Researcher: The target is the protein with UniProt accession Q553D3.

Target sequence: NRFKSVNELYSTELSYLNSLLILRDFYFIPMEVEARVTKLFKSEEINKVFSNLKSILQISTEITHLLEERLSVSPVKIGDIFVKFAPIFKIYVEYVNNFDKVAPQLKAMTENPQSKKFFSEQRNKSRVATDINSLLIMPVQRCPRYELLLREILKHTQEDHVEFKNIKSAYESIKDINKYINDR

Starting minibinder: GSRVKILVIVMGDSPEKLREFAERVIEEARKLAEKLGGKITVVVEEDGNRLLIVITVEGLTPEEAKEIAERLKELAEELAKKLGLEVYIIVEIEK

Predicted complex (target, then binder):
Amino acid sequence: NRFKSVNELYSTELSYLNSLLILRDFYFIPMEVEARVTKLFKSEEINKVFSNLKSILQISTEITHLLEERLSVSPVKIGDIFVKFAPIFKIYVEYVNNFDKVAPQLKAMTENPQSKKFFSEQRNKSRVATDINSLLIMPVQRCPRYELLLREILKHTQEDHVEFKNIKSAYESIKDINKYINDR
Amino acid sequence: GSRVKILVIVMGDSPEKLREFAERVIEEARKLAEKLGGKITVVVEEDGNRLLIVITVEGLTPEEAKEIAERLKELAEELAKKLGLEVYIIVEIEK
């Protein structure tokens, strides 16, 4: 039903945001500290692994906040959020185009035993069983998943529903953005 | 009162022009907030050739929130065009 599909969009966005926060707080920031303090990492290595993660995190933070607000109000209206954010998702192009370089970069870095120990310790501190590679792929998967989630919401939104036009516009906008990201 | 949140993502190849953009947008946001008696919060993050600017102004009437949102969006778009920068702006006005 529509309610279930909208809640799935929100719950998966919150989960996605939490994964991005783990990347920032347990990997990105601590690696930058080590780059300055111990020289364990070079800034260029860190940038190659994380790309424009901070921009993607900010986008998800704002979407999560807006979804939380909209779910507390009746009727629930979320389509305009994705119409508004669709142009900004073009930022994902940089992340997606960089992703093929991430696993080889991490492998090269972990040939150093001190780096390997660092990643193991940070994973333990995060209390998340998922390794950094599995977290880093999530932005690559997110925009395609928005399309699927919006398609499901649209399927459960009757044509005379107040949200029909906005959900349809959101779905079509995200579909166009996914084509843009895939073509670049 | 009402509050406005403005997310600005600005990008380009010139760090100096990015700084000029941020300084001028933030300065105008502070001036408008002070004029209207609003409480302003500004967070800036660097991300490669991008700046992420979040401006929140609280304690506004609905008309004041709309006015500051429109003026800052217009300034940011105009300044980005003048400086040759790409910009994305999200404005939300909350109760």

Modeller: All structures and binding outcomes here are computed predictions, not measurements.

Researcher: Is binding better after the binder mutations E45T/T56V?

Modeller: No, it is predicted to be worse. On binder strand 2, E45 rests against target K54 and forms a salt bridge, while the short, neutral threonine only grazes it. Binder position 56, on strand 3, has no lasting target contact either way. The lost bridge may matter, but the two effects aren't separated. The start remains the working design.

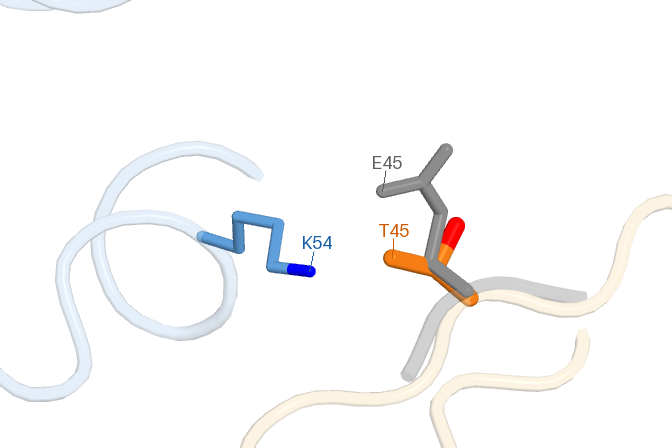
E45T beside target K54, with the old side chain gray, the new one orange and target residues blue. Here and below, any dashes link polar atoms that lie close in one sampled model; the text counts only contacts that most of the models share.

Researcher: I need a binder at least as good as the working design. Does I9V clear that bar?

Modeller: No, its predicted binding falls short, so I9 stays. This strand 1 residue trades target I59 for I88, and binder V91 loses its backbone hydrogen bond to target K84. Valine, one carbon smaller, may fill this hydrophobic patch less well.

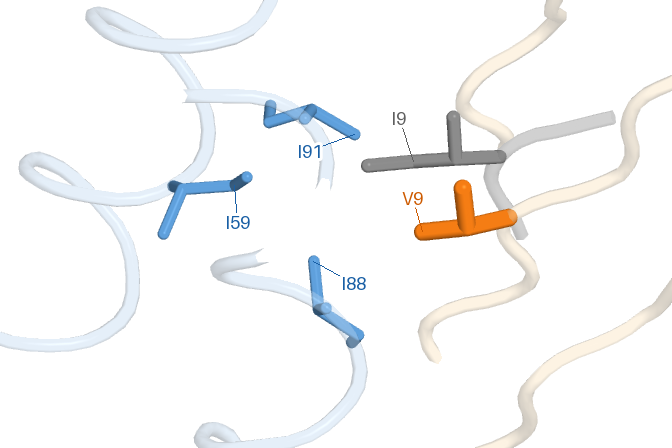
I9V with target I59, I88 and I91.

Researcher: Should I expect T41R/E45T to leave binding intact, or change it?

Modeller: Expect it to stay about intact. On strand 2, neither residue at 41 holds a target contact, and T45 again gives up the bridge to target K54. Binder R3 gains one with target E69, which may compensate. Neither mutation is kept.

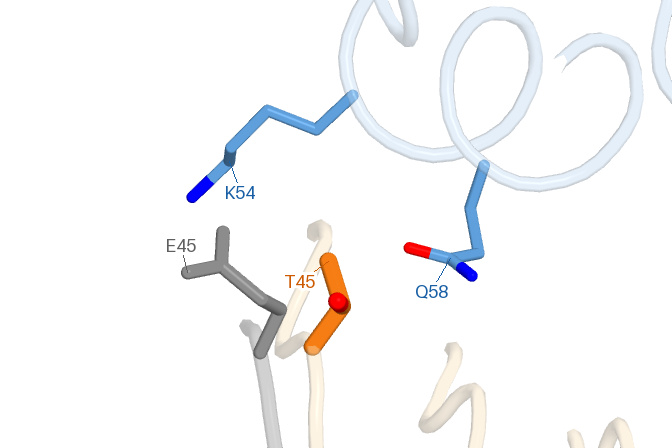
E45T with target K54 and Q58.

Researcher: Is binding better after E45T/I90Y, or not?

Modeller: Not better; the prediction is about unchanged. Binder T45 hydrogen-bonds to target Q58. On strand 4, the larger Y90 keeps target K84 and F85 but exchanges I88 for L66, and the backbone bond to K84 disappears. Gains and losses seem to cancel, and the working design stands.

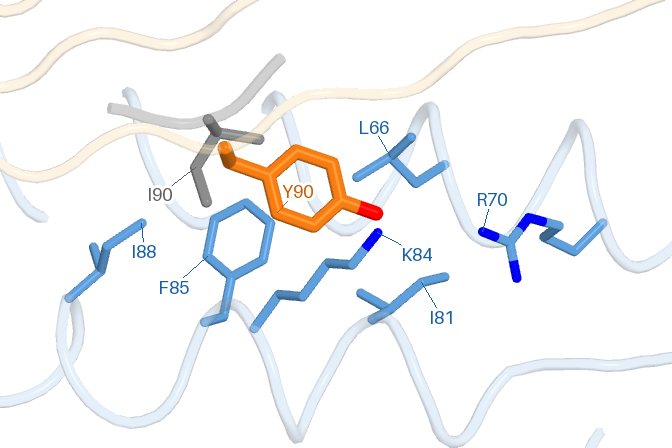
I90Y with target residues including L66, K84, F85 and I88.

Researcher: Does V43Y/E45T at least match the working design?

Modeller: Yes, it surpasses it in predicted binding and becomes the working design. Binder T45 replaces the bridge to target K54 with a hydrogen bond to Q58. Binder R3 pairs with target E69, L7 moves from target Q58 to F85, and I9 adds target I88. Yet similar shifts brought no gain earlier, and position 43 on strand 2 has no persistent target contact, so the contacts don't fully explain this.

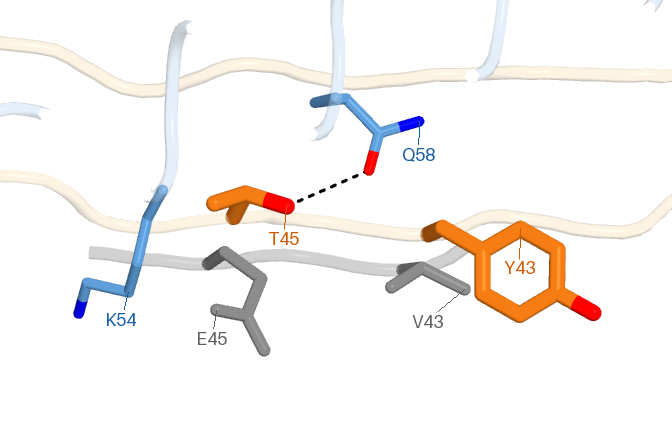
V43Y/E45T with target K54 and Q58.

Researcher: Should I expect R3H/D47L/R50S to change binding?

Modeller: Yes, greatly for the worse in the prediction, so all three are dropped. Binder R3 on strand 1 and R50 on strand 3 had salt bridges to target E69 and E94, respectively, while D47 on strand 2 hydrogen-bonded to target S55. The variant cannot be placed reliably. Stripping out those polar links is a plausible cause, though no single mutation can be blamed.

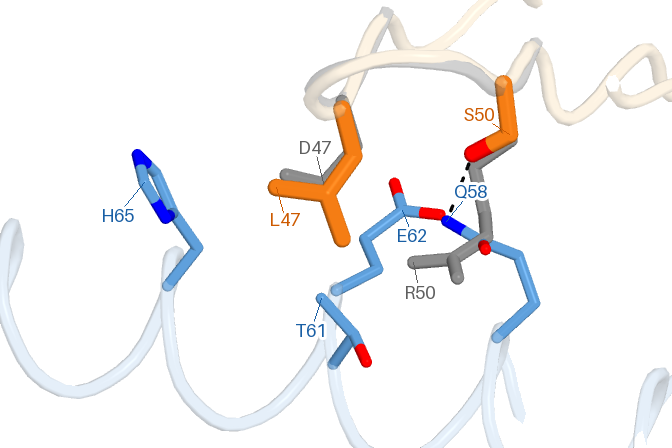
D47L/R50S with target Q58, T61, E62 and H65, the old binder overlaid on the new pose.

Researcher: Is binding better after Y43V/Y88W?

Modeller: No, it is modelled as about the same. On strand 4, Y88 lies against target P87 and I88, whereas tryptophan keeps only I88. Binder V43 just brushes target Q58. Tyrosine at 43 seems dispensable in this combination, but the working design retains both tyrosines.

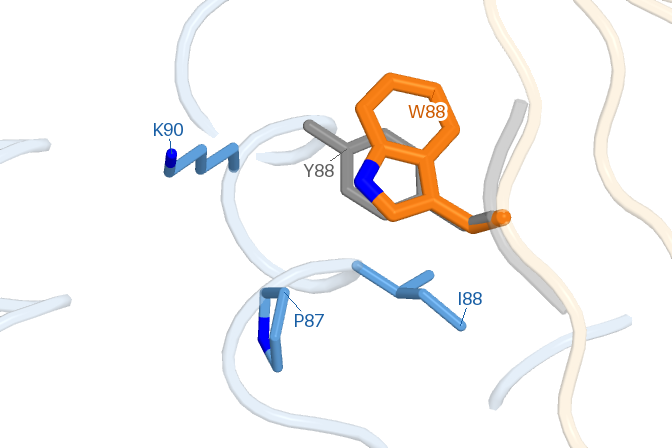
Y88W with target P87, I88 and K90.

Researcher: Is Y43V/T45W at least as good as the working design?

Modeller: No, predicted binding falls far short, and the pair is discarded. Binder T45 had a hydrogen bond to target Q58; now no dependable arrangement emerges. Since V43 was tolerated in the previous trial, I suspect tryptophan is too bulky for this polar spot.

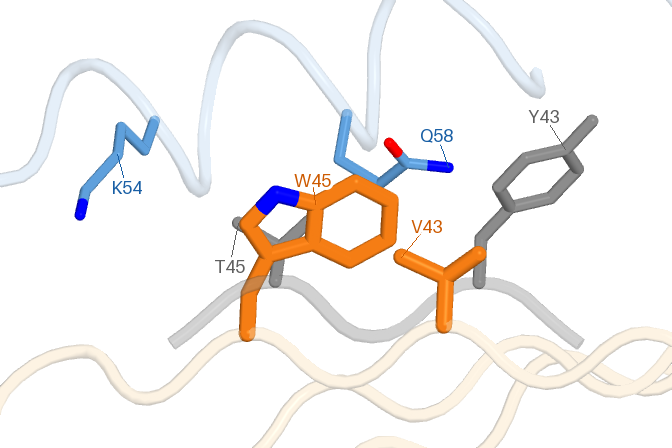
Y43V/T45W with target K54 and Q58.

Researcher: Would L7Y/Y43V leave binding intact, or change it?

Modeller: Change it, with a large predicted loss, so neither is kept. On strand 1, L7 had rested against target F85, and the variant's position is too uncertain to read contacts. Tyrosine may push a polar hydroxyl into a hydrophobic patch, though this trial doesn't isolate it.

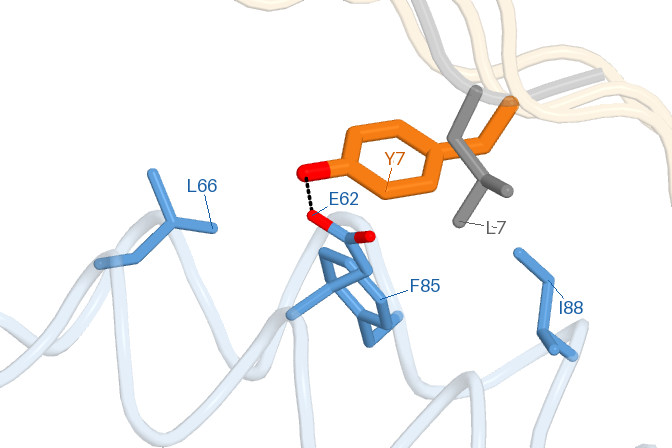
L7Y with target E62, L66, F85 and I88.

Researcher: Is binding better after I9M/M11E/Y43V/L52F, or not?

Modeller: Better, yes, by prediction, and this becomes the working design. On strand 1, flexible M9 touches target I88 and I91, where isoleucine touched I59 and I88. On strand 3, F52 keeps leucine's contacts with target S55 and Q58 and also covers I59. Binder position 11, previously unengaged, gains a salt bridge to target K90, while V43 makes no stable contact. Fuller packing and the charge pair may both help, but their shares are unknown.

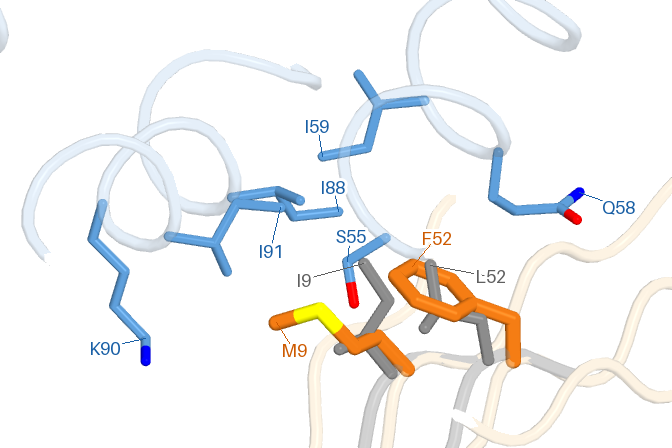
I9M/L52F with target S55, Q58, I59, I88, K90 and I91.

Researcher: Does K5T clear the bar this working design sets?

Modeller: No, it is predicted to fall far below it, so K5 stays. This strand 1 lysine forms a salt bridge with target E62, and with threonine the binder finds no convincing placement. As the only mutation, it suggests that lysine's charge and reach anchor the interface.

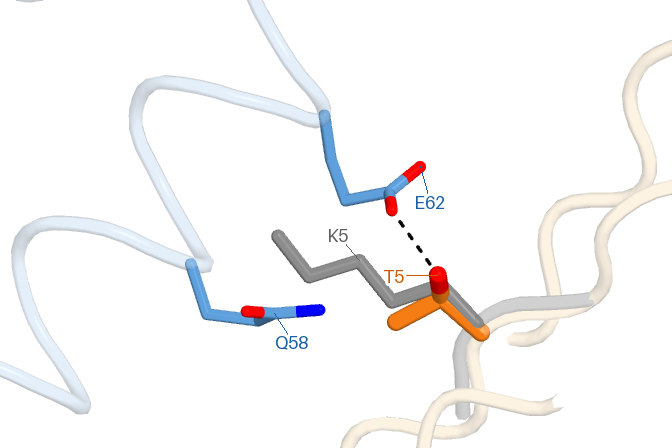
K5T with target Q58 and E62, the old binder overlaid on the new pose.

Researcher: Should I expect V91E to alter binding?

Modeller: Expect it to be left about intact. This strand 4 position hydrogen-bonds to target K84 through its backbone with either residue, which probably explains the tolerance. The working design keeps valine.

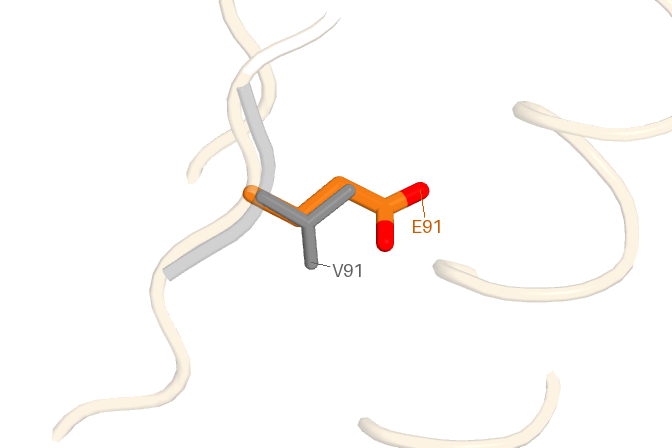
V91E, with no target residue near enough to draw.

Researcher: Is binding better after L7F/V43E/E94R?

Modeller: Yes, predicted binding improves, and all three enter the working design. Binder F7 keeps leucine's contacts with target E62 and F85 and adds Q58 and I88, so a ring without tyrosine's hydroxyl appears to fit. On strand 4, binder E94 sat near the like-charged target E69; arginine turns that into a salt bridge. Binder position 43 remains unengaged, and V91's backbone bond is lost. Packing and charge matching are both plausible contributors, neither tested alone.

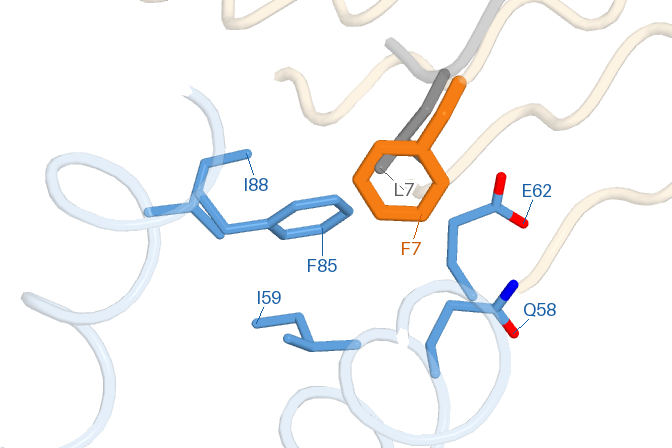
L7F with target Q58, I59, E62, F85 and I88.

Researcher: Does I90W hold up against the working design?

Modeller: No, its computed binding falls short, and I90 stays. Tryptophan keeps the contacts with target K84, F85 and I88 and hydrogen-bonds to the K84 backbone, while binder E92 gains a bridge to that lysine. But binder M9 loses target I91, and binder E11 and R50 lose their bridges to target K90 and E94. The large ring may shift the binder, costing more elsewhere than it gains locally.

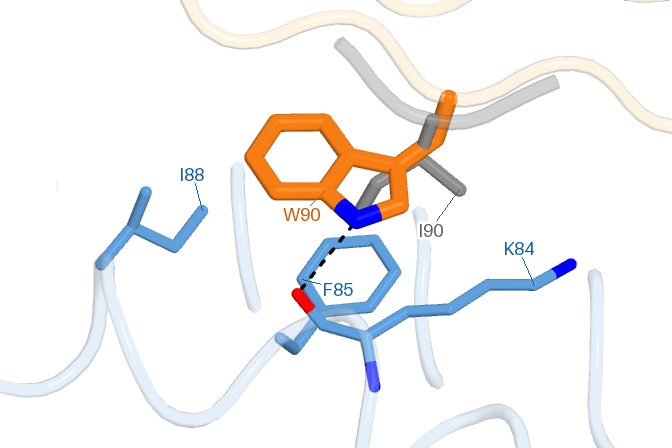
I90W with target K84, F85 and I88.

Researcher: Which design is best overall?

Modeller: The one carrying L7F/I9M/M11E/V43E/E45T/L52F/E94R. It is predicted to bind far better than the start, with a confidently modelled interface.

Its sequence: GSRVKIFVMVEGDSPEKLREFAERVIEEARKLAEKLGGKITVEVTEDGNRLFIVITVEGLTPEEAKEIAERLKELAEELAKKLGLEVYIIVEIRK

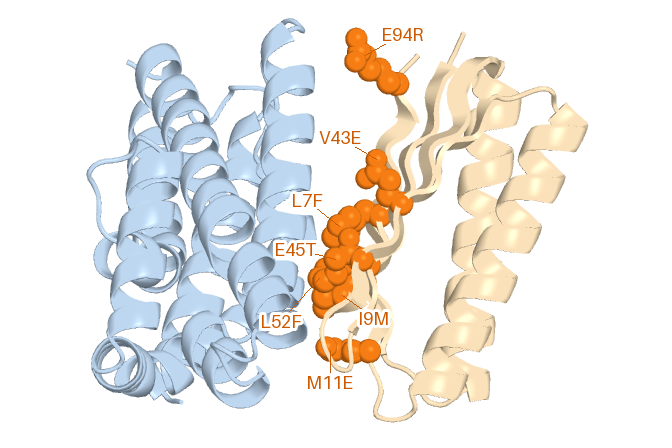
The final complex, with the target pale blue, the binder pale orange and side chains that differ from the start as orange spheres.

Researcher: What does this target want from a binder?

Modeller: The predictions favor hydrophobic cover over the target's helical I59, F85, I88 and I91, supplied by binder F7, M9, F52, Y88 and I90. Around that, they favor complementary charges: binder K5 with target E62, R3 and R94 with target E69, E11 with target K90, and R50 with target E94. Small polar side chains at binder T45 and D47 add hydrogen bonds to target Q58 and S55.

They disfavor replacing binder K5 with threonine, shrinking position 9 to valine or enlarging 90 to tryptophan. Less certainly, because the mutations came in groups, they also argue against tyrosine at 7, tryptophan at 45, and removing R3, D47 and R50 together.